Tuning an antibody against a plant phenylalanine-tRNA ligase

The antibody Fv in this study covers a mostly helical patch on phenylalanine-tRNA ligase from flowering plants (Mesangiospermae). One helix, rich in polar and acidic side chains, supplies most of the surface, with a few hydrophobic residues and loop arginines alongside.

The target, which may be a single domain of the enzyme: MLGFLVCMFGLQSLSLQFPQCYKDMSFWISDSFTENNLCEVVRGIAGDLAEEVRLIDNFTDKKGMTSHCYRIAYRSMERSLTNNEINQLQESVRETVQTKLNVVLR

The starting antibody: VH: QVQLVQSGAEVKKPGASVKVSCKASGYTFGTYSIHWVRQAPGQGLEWMGYILPRIGPASYHQNFKDRVTMTRDTSISTAYMELSRLRSDDTAVYYCARYRIIDGVPSGFDIWGQGTTVTVSS VL: DIVMSQSPSSLSASVGDRVTITCKSSQSLYDSQDNKNPLAWYQQKPGKSPKLLIYWASTLESGVPDRFSGSGSGTDFTLTISSLQPEDFATYYCQQYYKGKTFGQGTKLEIK

Predicted starting complex, target first:
């Protein structure tokens, strides 16, 4: 499988009865940013609900500032996730990424 | 009717621990984070951290990281905050509050518990 | 932490007065991803928990009287009460929820 998979969490469920929900997050990275630390944050907060993180966009502006966009796939093996649950989870991830990984959301 | 109901007042000695409960009703507990905020007598509000009720761990402000534990029991729709190694300057009213997100955009603390007075005295 | 500074610390006013309370943040609160300023205003009466009045700097919470309004963007924010009522005497807090959560020190509004 080709692609920009950053991390894959947990086991794939063969049932596939519950849909994946995608949330994207973009930020300006710093010199200290690593994708391993991003994955640690996502797994620490979302646990088994996060299936994977993919890098879906990457650019550097004319001032030399680099932005990355990541897509997080959320799914429960037990039930459909509500929009509110996913929004709370994604907000926790966004906040923690800013504080622990020293990035600026864009 | 959405509400957060907290446990009663506590009096503790320095060095002890306190565990405050926050029971939710009127909404699905597992769908909102619960934040903890304290207020010392005559002082302003100080954010301590939060817990995701169903799906994630707690996150703590750096000032409390070594002494606070936030937990939950989803079967009874209840969040807990435990503060250890109490000092006299931990005397405060402790609030739980629900963090609202509307269409993916955070919109503040819309529901607050009634507060729990914790007094730490020798 | 983002520091929130309120002015004034206290204020005396009469029923019917127009009251303005300001709040300044140590860095911009503008969130370009959401096109919002994550800034809230709370009212707190003695012995009671805070009550949300305003979120996103200028959006009125459901059930809050329309004499309350919020304005501002970036670092400078204002809560206005257009015609003060007896039940409005309380302490008011601004709060940022952009990066972490920090409150202003409060503004006590007293009856004159």
């Amino acid at each position: 499988m080709l692609g920009f998979l950053v991390c894959m969490f947990g086991l794939q469920s063969l049932s596939l009865q519950f849909p994946q929900c995608y949330k994207d997050m973009s930020f300006w990275i710093s010199d200290s940013f690593t994708e391993n630390n991003l994955c640690e944050v996502v797994r620490g907060i979302a646990g088994d609900l996060a299936e994977e993180v993919r890098l879906i966009d990457n650019f550097t502006d004319k001032k030399g500032m680099t932005s990355h966009c990541y897509r997080i796939a959320y799914r429960s093996m037990e039930r459909s996730l509500t929009n509110n649950e996913i929004n709370q989870l994604q907000e926790s991830v966004r906040e923690t990424v800013q504080t622990k990984l020293n990035v600026v959301l864009r | 009717q959405v509400q957060l109901v907290q446990s009663g007042a506590e009096v503790k000695k320095p060095g002890a621990s306190v565990k405050v409960s926050c029971k939710a009703s009127g909404y699905t507990f597992g769908t909102y984070s619960i934040h903890w905020v304290r207020q010392a007598p005559g002082q302003g509000l100080e954010w301590m951290g939060y817990i995701l009720p169903r799906i994630g761990p707690a996150s703590y402000h750096q000032n409390f990281k070594d002494r606070v534990t936030m937990t939950r029991d989803t079967s009874i729709s209840t969040a807990y905050m435990e503060l250890s190694r109490l000092r006299s300057d931990d005397t405060a009213v402790y609030y739980c509050a629900r963090y609202r997100i509307i269409d993916g955009v955070p919109s503040g603390f819309d529901i607050w518990g009634q507060g729990t007075t914790v007094t730490v005295s020798s | 932490d983002i520091v929130m500074s309120q002015s004034p610390s206290s204020l005396s006013a009469s029923v019917g007065d127009r009251v303005t309370i300001t709040c300044k943040s140590s860095q911009s609160l503008y969130d370009s991803q959401d096109n919002k300023n994550p800034l809230a205003w709370y009212q707190q009466k003695p012995g009671k928990s805070p009550k949300l009045l305003i979120y996103w700097a200028s959006t009125l919470e459901s059930g809050v009287p329309d004499r309350f309004s919020g304005s501002g963007s970036g670092t400078d924010f204002t809560l206005t009460i257009s015609s003060l009522q007896p039940e409005d005497f309380a302490t008011y807090y601004c709060q940022q929820y952009y990066k972490g959560k920090t409150f202003g020190q409060g503004t006590k509004l007293e009856i004159k």

All structures here are computed, so every effect on binding is a prediction and not a measurement. H: and L: mark the antibody's heavy and light chains, and residues without a prefix belong to the target. Numbering runs sequentially along each chain and follows no antibody scheme.

At the start, CDR-H1 lies against Asn84, Glu85 and Gln88, while CDR-H3 meets Asn87, Gln88 and Glu91. CDR-H2 reaches from this helix across to Gly44, Ile45 and Leu49. On the light chain, CDR-L3 engages Glu95 and CDR-L1 touches Arg106.

1. The first swap, H:Y99R, replaces a CDR-H3 tyrosine that makes a backbone hydrogen bond to Gln88. Under this variant, interaction with the target is predicted to be strongly disfavoured relative to the start. The complex cannot be modelled reliably, so the arginine's contacts are unknown. A flexible, charged chain may be a poor substitute for an aromatic ring here, even with glutamates nearby.

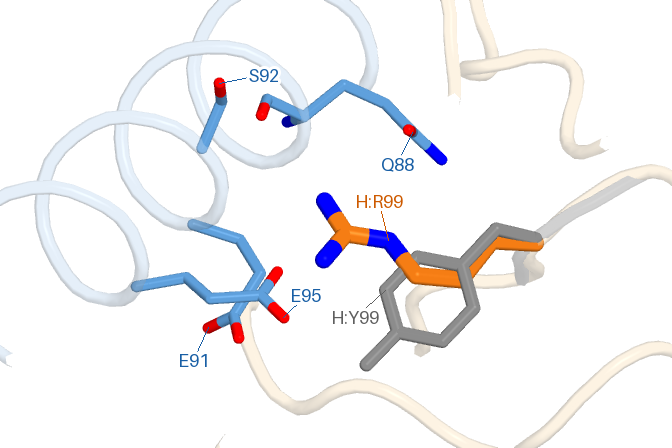
H:Y99R is laid onto the earlier design's pose, with the old side chain in gray, the new one in orange, and target Gln88, Glu91, Ser92 and Glu95 in blue. Only one of the repeated predictions is pictured each time, with dashes for its possible hydrogen bonds; the text counts only contacts that most of the models share.

2. In CDR-L1, L:Q33Y puts a tyrosine in place of the glutamine that rests against Arg106. After this swap, the binder is expected to hold the target more loosely than the starting design does. No dependable pose emerges, though one possibility is that the rigid ring fits this spot less easily than a flexible chain.

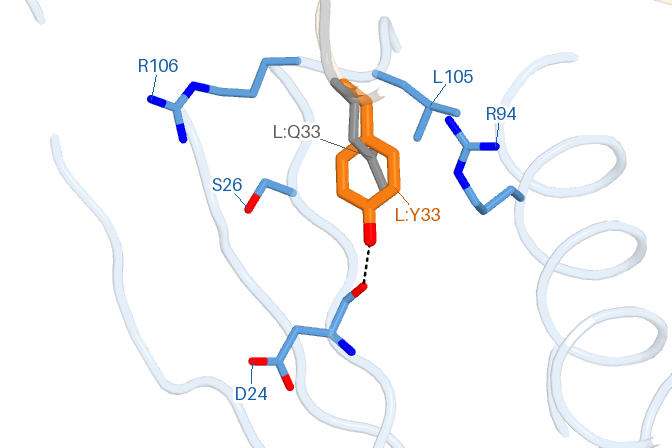
L:Q33Y is shown with target Asp24, Ser26, Arg94, Leu105 and Arg106.

3. L:Q33L exchanges the same glutamine, the neighbour of Arg106, for leucine. The short version: likely worse binding, so the start remains the best design so far. The placement is again uncertain. Leucine and tyrosine both branch closer to the backbone than glutamine does, which suggests a problem of shape.

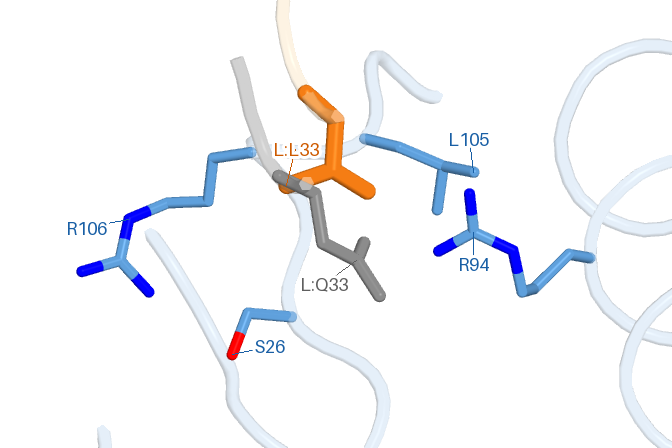
L:Q33L is shown with target Ser26, Arg94, Leu105 and Arg106.

4. H:R54F changes a CDR-H2 arginine that forms a salt bridge with Glu85 but also presses against the positively charged Arg79. Under this variant, the modelled interaction is favoured, and it becomes the best design so far. H:Phe54 nestles against Leu49, Glu85 and Leu89. Elsewhere, H:Thr31 gains a hydrogen bond to Asn84, while H:Leu52 loses touch with Ser92 and H:Pro57 with Gly44. Covering two leucines and removing the repulsion from Arg79 probably outweigh the lost salt bridge.

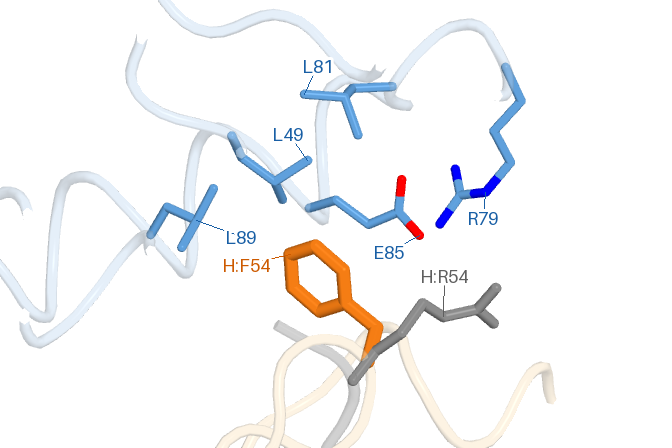
H:R54F is shown with target Leu49, Arg79, Leu81, Glu85 and Leu89.

5. With H:Phe54 in place, H:Y32Q replaces the CDR-H1 tyrosine that lies against Asn84. After this swap, the predicted hold is looser than that of the best design so far. The glutamine hydrogen-bonds to Gln88. Its neighbour H:Thr31 gains a backbone hydrogen bond there too, but loses its bonds to Asn84 and its contact with Glu85. The new bonds apparently fail to repay what the loop gives up.

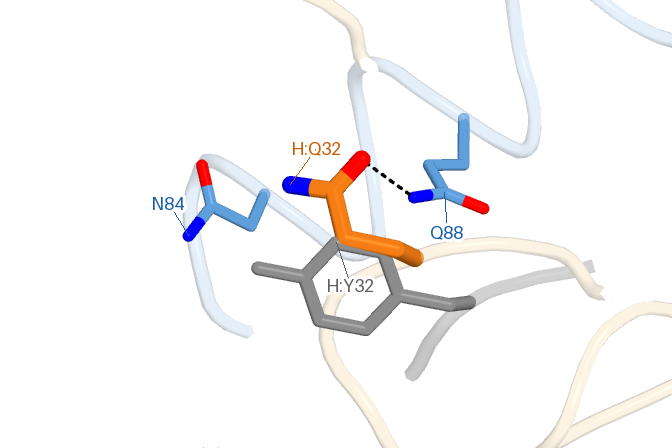
H:Y32Q is shown with target Asn84 and Gln88.

6. H:Y32E turns the same tyrosine beside Asn84 into glutamate. In short, binding is likely much worse. There is no trustworthy structure to inspect. Glutamate is close to glutamine in shape, so the larger penalty may come from bringing negative charge to this particular spot on an acidic helix.

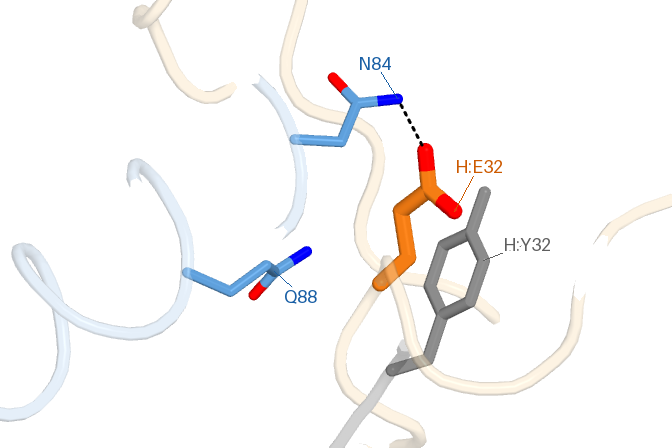
H:Y32E is shown with target Asn84 and Gln88.

7. H:Y32L offers a nonpolar replacement for the ring that touches Asn84. Under this variant, the computed interaction is strongly disfavoured, and the tyrosine stays. The pose is too uncertain to supply an explanation. With its present neighbours, the loop may depend on tyrosine to sit properly against Asn84.

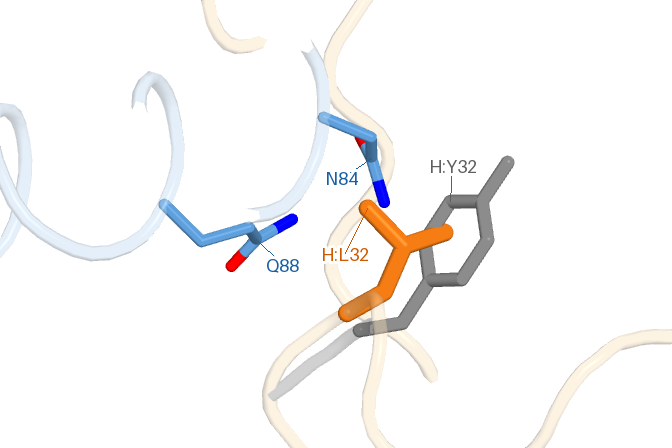
H:Y32L is laid onto the earlier design's pose, beside target Asn84 and Gln88.

8. L:Y98F removes the hydroxyl from a CDR-L3 tyrosine that only grazes the target's Gln98. After the swap, the binder is predicted to hold on about as tightly as the best design so far, and the change is not kept. The phenylalanine makes a backbone hydrogen bond to Gln98. Such a bond needs no hydroxyl, and that group seems to contribute little.

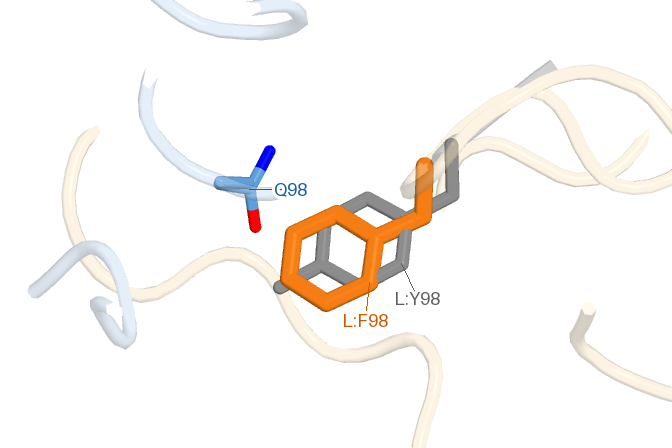
L:Y98F is shown with target Gln98.

9. L:K101Y replaces the CDR-L3 lysine that forms a salt bridge with Glu95. The short version: likely far worse binding. No reliable pose is available, but a neutral tyrosine cannot reproduce the charge pair. A reasonable inference is that this salt bridge helps anchor the light chain, although the ring's bulk could also hurt.

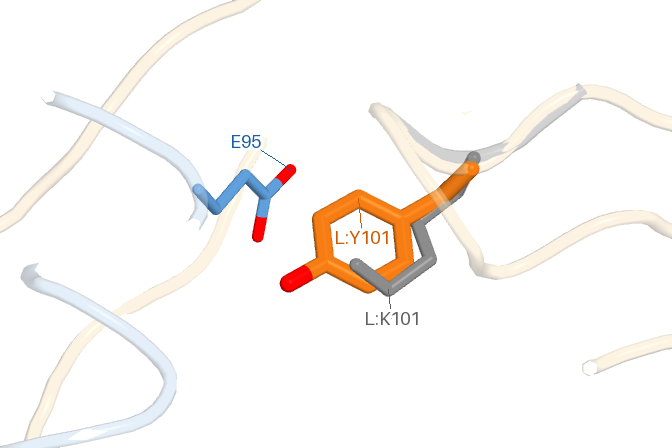
L:K101Y is laid onto the earlier design's pose, beside target Glu95.

10. H:S33N enlarges a CDR-H1 serine that makes both backbone and side-chain hydrogen bonds with Gln88. Under this variant, interaction is predicted to be favoured, and the swap is carried forward. Asparagine keeps those bonds, packs against Gln88 and adds a hydrogen bond to Ser92, while H:Thr31 loses its side-chain bond to Asn84. The extra reach plausibly helps in the loop's current setting.

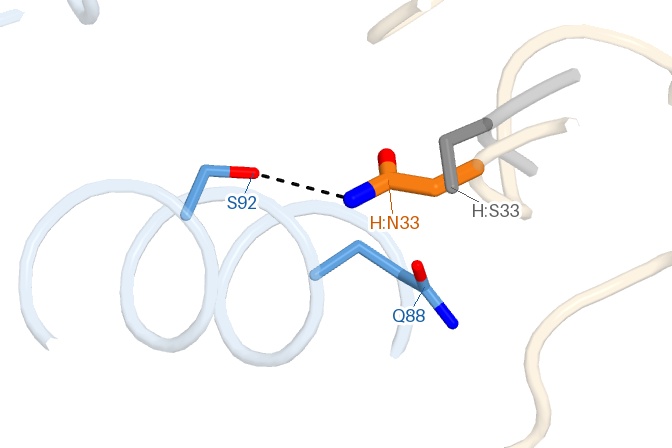
H:S33N is shown with target Gln88 and Ser92.

11. Back in CDR-H2, H:P57Y replaces a proline that sits on Ile45. After this swap, the binder is expected to grip more tightly, giving a new best design so far. Tyrosine also sits on Ile45. Meanwhile H:Thr31 trades its backbone hydrogen bond to Asn84 for one to Gln88 and leaves Glu85, and L:Gln33 loses a hydrogen bond to Arg94. These contacts do not clearly explain the gain, though a broader ring may cover Ile45 better.

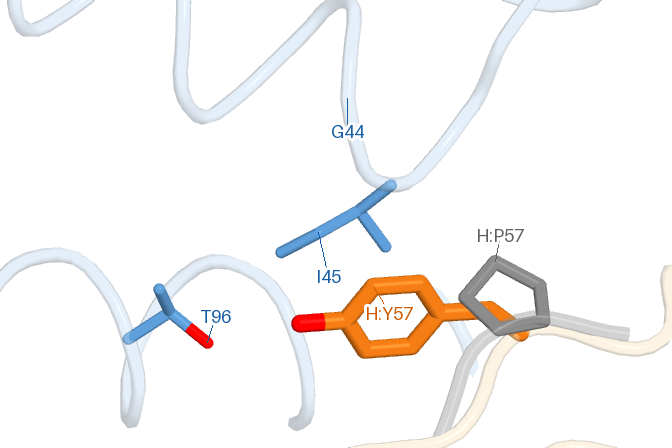
H:P57Y is shown with target Gly44, Ile45 and Thr96.

12. H:T31D alters the CDR-H1 threonine that now leans on Asn84 and makes a backbone hydrogen bond to Gln88. In brief, binding is likely better, and the swap is kept. Aspartate preserves both contacts and adds a hydrogen bond to Asn84. Farther away, L:Lys99 comes to rest on Thr99, and H:Tyr99 loses its backbone bond to Gln88. The bond to Asn84 may more than offset the cost of approaching Glu85, which is also negative.

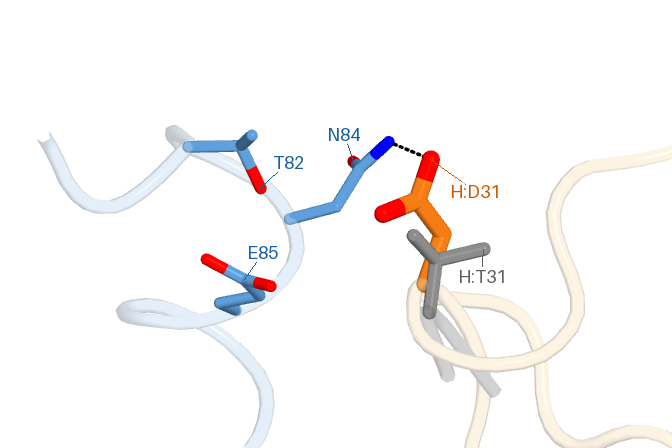
H:T31D is shown with target Thr82, Asn84 and Glu85.

13. L:Q33M changes the CDR-L1 glutamine, which by now only brushes Asp24, Ser26, Arg94 and Arg106. Under this variant, the predicted interaction is essentially unaffected, so glutamine stays. Methionine settles against Arg106 with no evident benefit. Its flexible, unbranched chain may fit more easily than tyrosine or leucine, although those were tried in a different background.

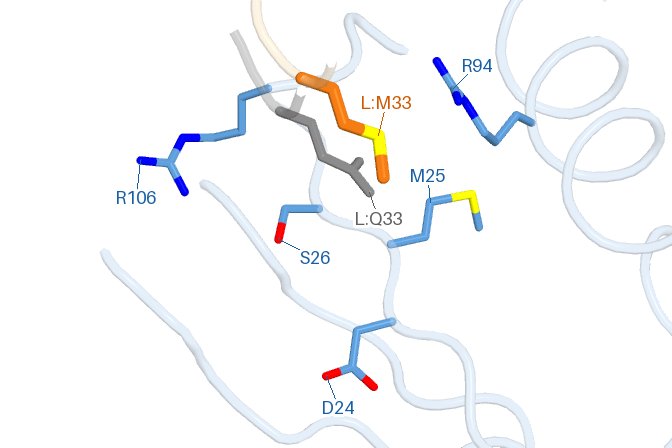
L:Q33M is shown with target Asp24, Met25, Ser26, Arg94 and Arg106.

14. H:N33S restores the original serine. At this stage the asparagine touches Gln88 and keeps the backbone bond to it, but no longer shows its side-chain hydrogen bonds. After the swap, the modelled hold is tighter than that of the best design so far, and serine is carried forward. The backbone bond to Gln88 persists. H:Tyr99 gains a hydrogen bond to Glu91 and L:Tyr98 a backbone one to Arg94, while L:Asp31 and L:Asp34 lose salt bridges with Arg94. With H:Tyr57 and H:Asp31 present, the smaller residue may let the loops settle better.

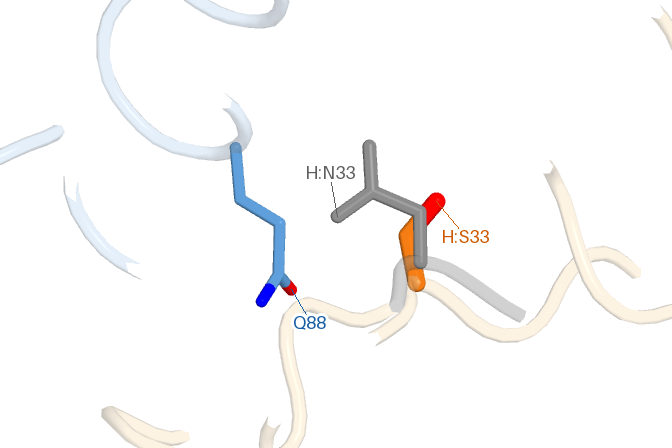
H:N33S is shown with target Gln88.

15. H:Y99F takes the hydroxyl off the CDR-H3 tyrosine that lies against Glu91 and hydrogen-bonds to it. The short version: likely no change in binding, and tyrosine is retained. Phenylalanine keeps the packing without the bond, and L:Tyr98 picks up a backbone hydrogen bond to Gln98. Set beside the arginine variant, this suggests that the ring matters more than its hydroxyl.

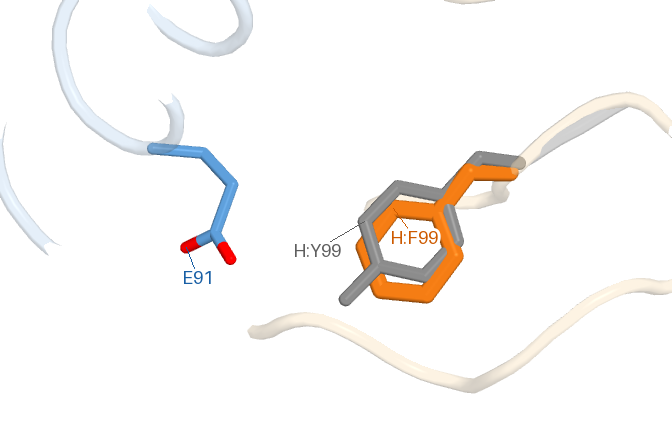
H:Y99F is shown with target Glu91.

16. H:Y32L is tried in the current background, where the tyrosine makes only glancing contact with Gln88. Under this variant, the computed interaction is about unchanged, and the swap is not adopted. Leucine likewise just skims Gln88. L:Asp31 gains a salt bridge and L:Gln33 a hydrogen bond with Arg94, L:Tyr98 moves its backbone bond from Arg94 to Gln98, and H:Tyr99 loses its contacts with Glu91. The same swap carries a large penalty in variant 7, perhaps because there the tyrosine still rests on Asn84.

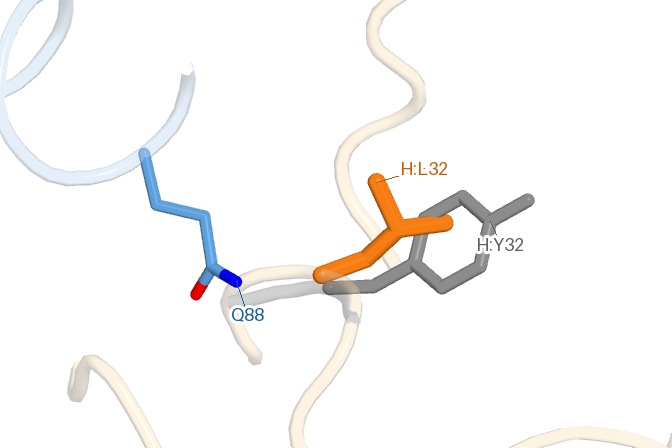
H:Y32L is shown with target Gln88.

The best design overall is variant 14, which carries H:T31D + H:R54F + H:P57Y and is predicted to bind far better than the start.

Its sequence: VH: QVQLVQSGAEVKKPGASVKVSCKASGYTFGDYSIHWVRQAPGQGLEWMGYILPFIGYASYHQNFKDRVTMTRDTSISTAYMELSRLRSDDTAVYYCARYRIIDGVPSGFDIWGQGTTVTVSS VL: DIVMSQSPSSLSASVGDRVTITCKSSQSLYDSQDNKNPLAWYQQKPGKSPKLLIYWASTLESGVPDRFSGSGSGTDFTLTISSLQPEDFATYYCQQYYKGKTFGQGTKLEIK

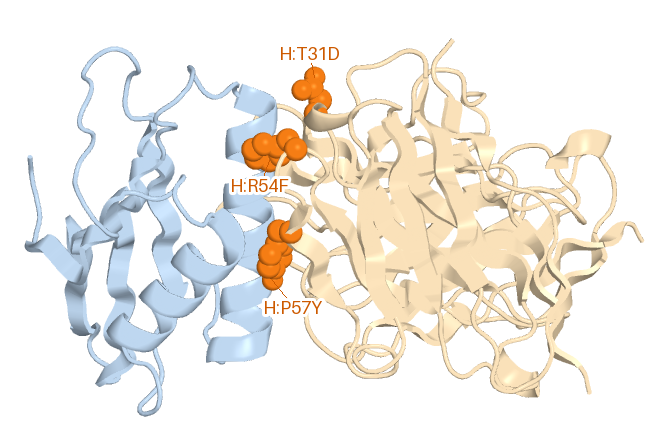
The whole final complex is shown with the target in pale blue, the binder in pale orange and the side chains that differ from the start as orange spheres.

The predictions favour a binder that meets the main helix with polar groups and covers the hydrophobic residues beside it with rings. In CDR-H2, that means H:Phe54 over Leu49 and Leu89, and H:Tyr57 over Gly44 and Ile45. In CDR-H1, it means a short hydrogen-bond acceptor, H:Asp31, for Asn84, along with backbone bonds to Gln88. In that setting the small H:Ser33 is preferred to asparagine. Farther along the helix, the models favour an aromatic ring at H:99 against Glu91, either tyrosine or phenylalanine, and the positive charge of L:Lys101 opposite Glu95. H:Tyr50, H:Leu52, H:Ile101 and H:Pro106 also line the helix, but no variant tests them.

The predictions argue against arginine at H:54 or H:99, tyrosine in place of L:Lys101, and tyrosine or leucine at L:33. Tyrosine is the safest choice at H:32, especially while it touches Asn84. Preferences at H:32 and H:33 shift as the surrounding residues change, so a swap at either is best judged in the design that will carry it.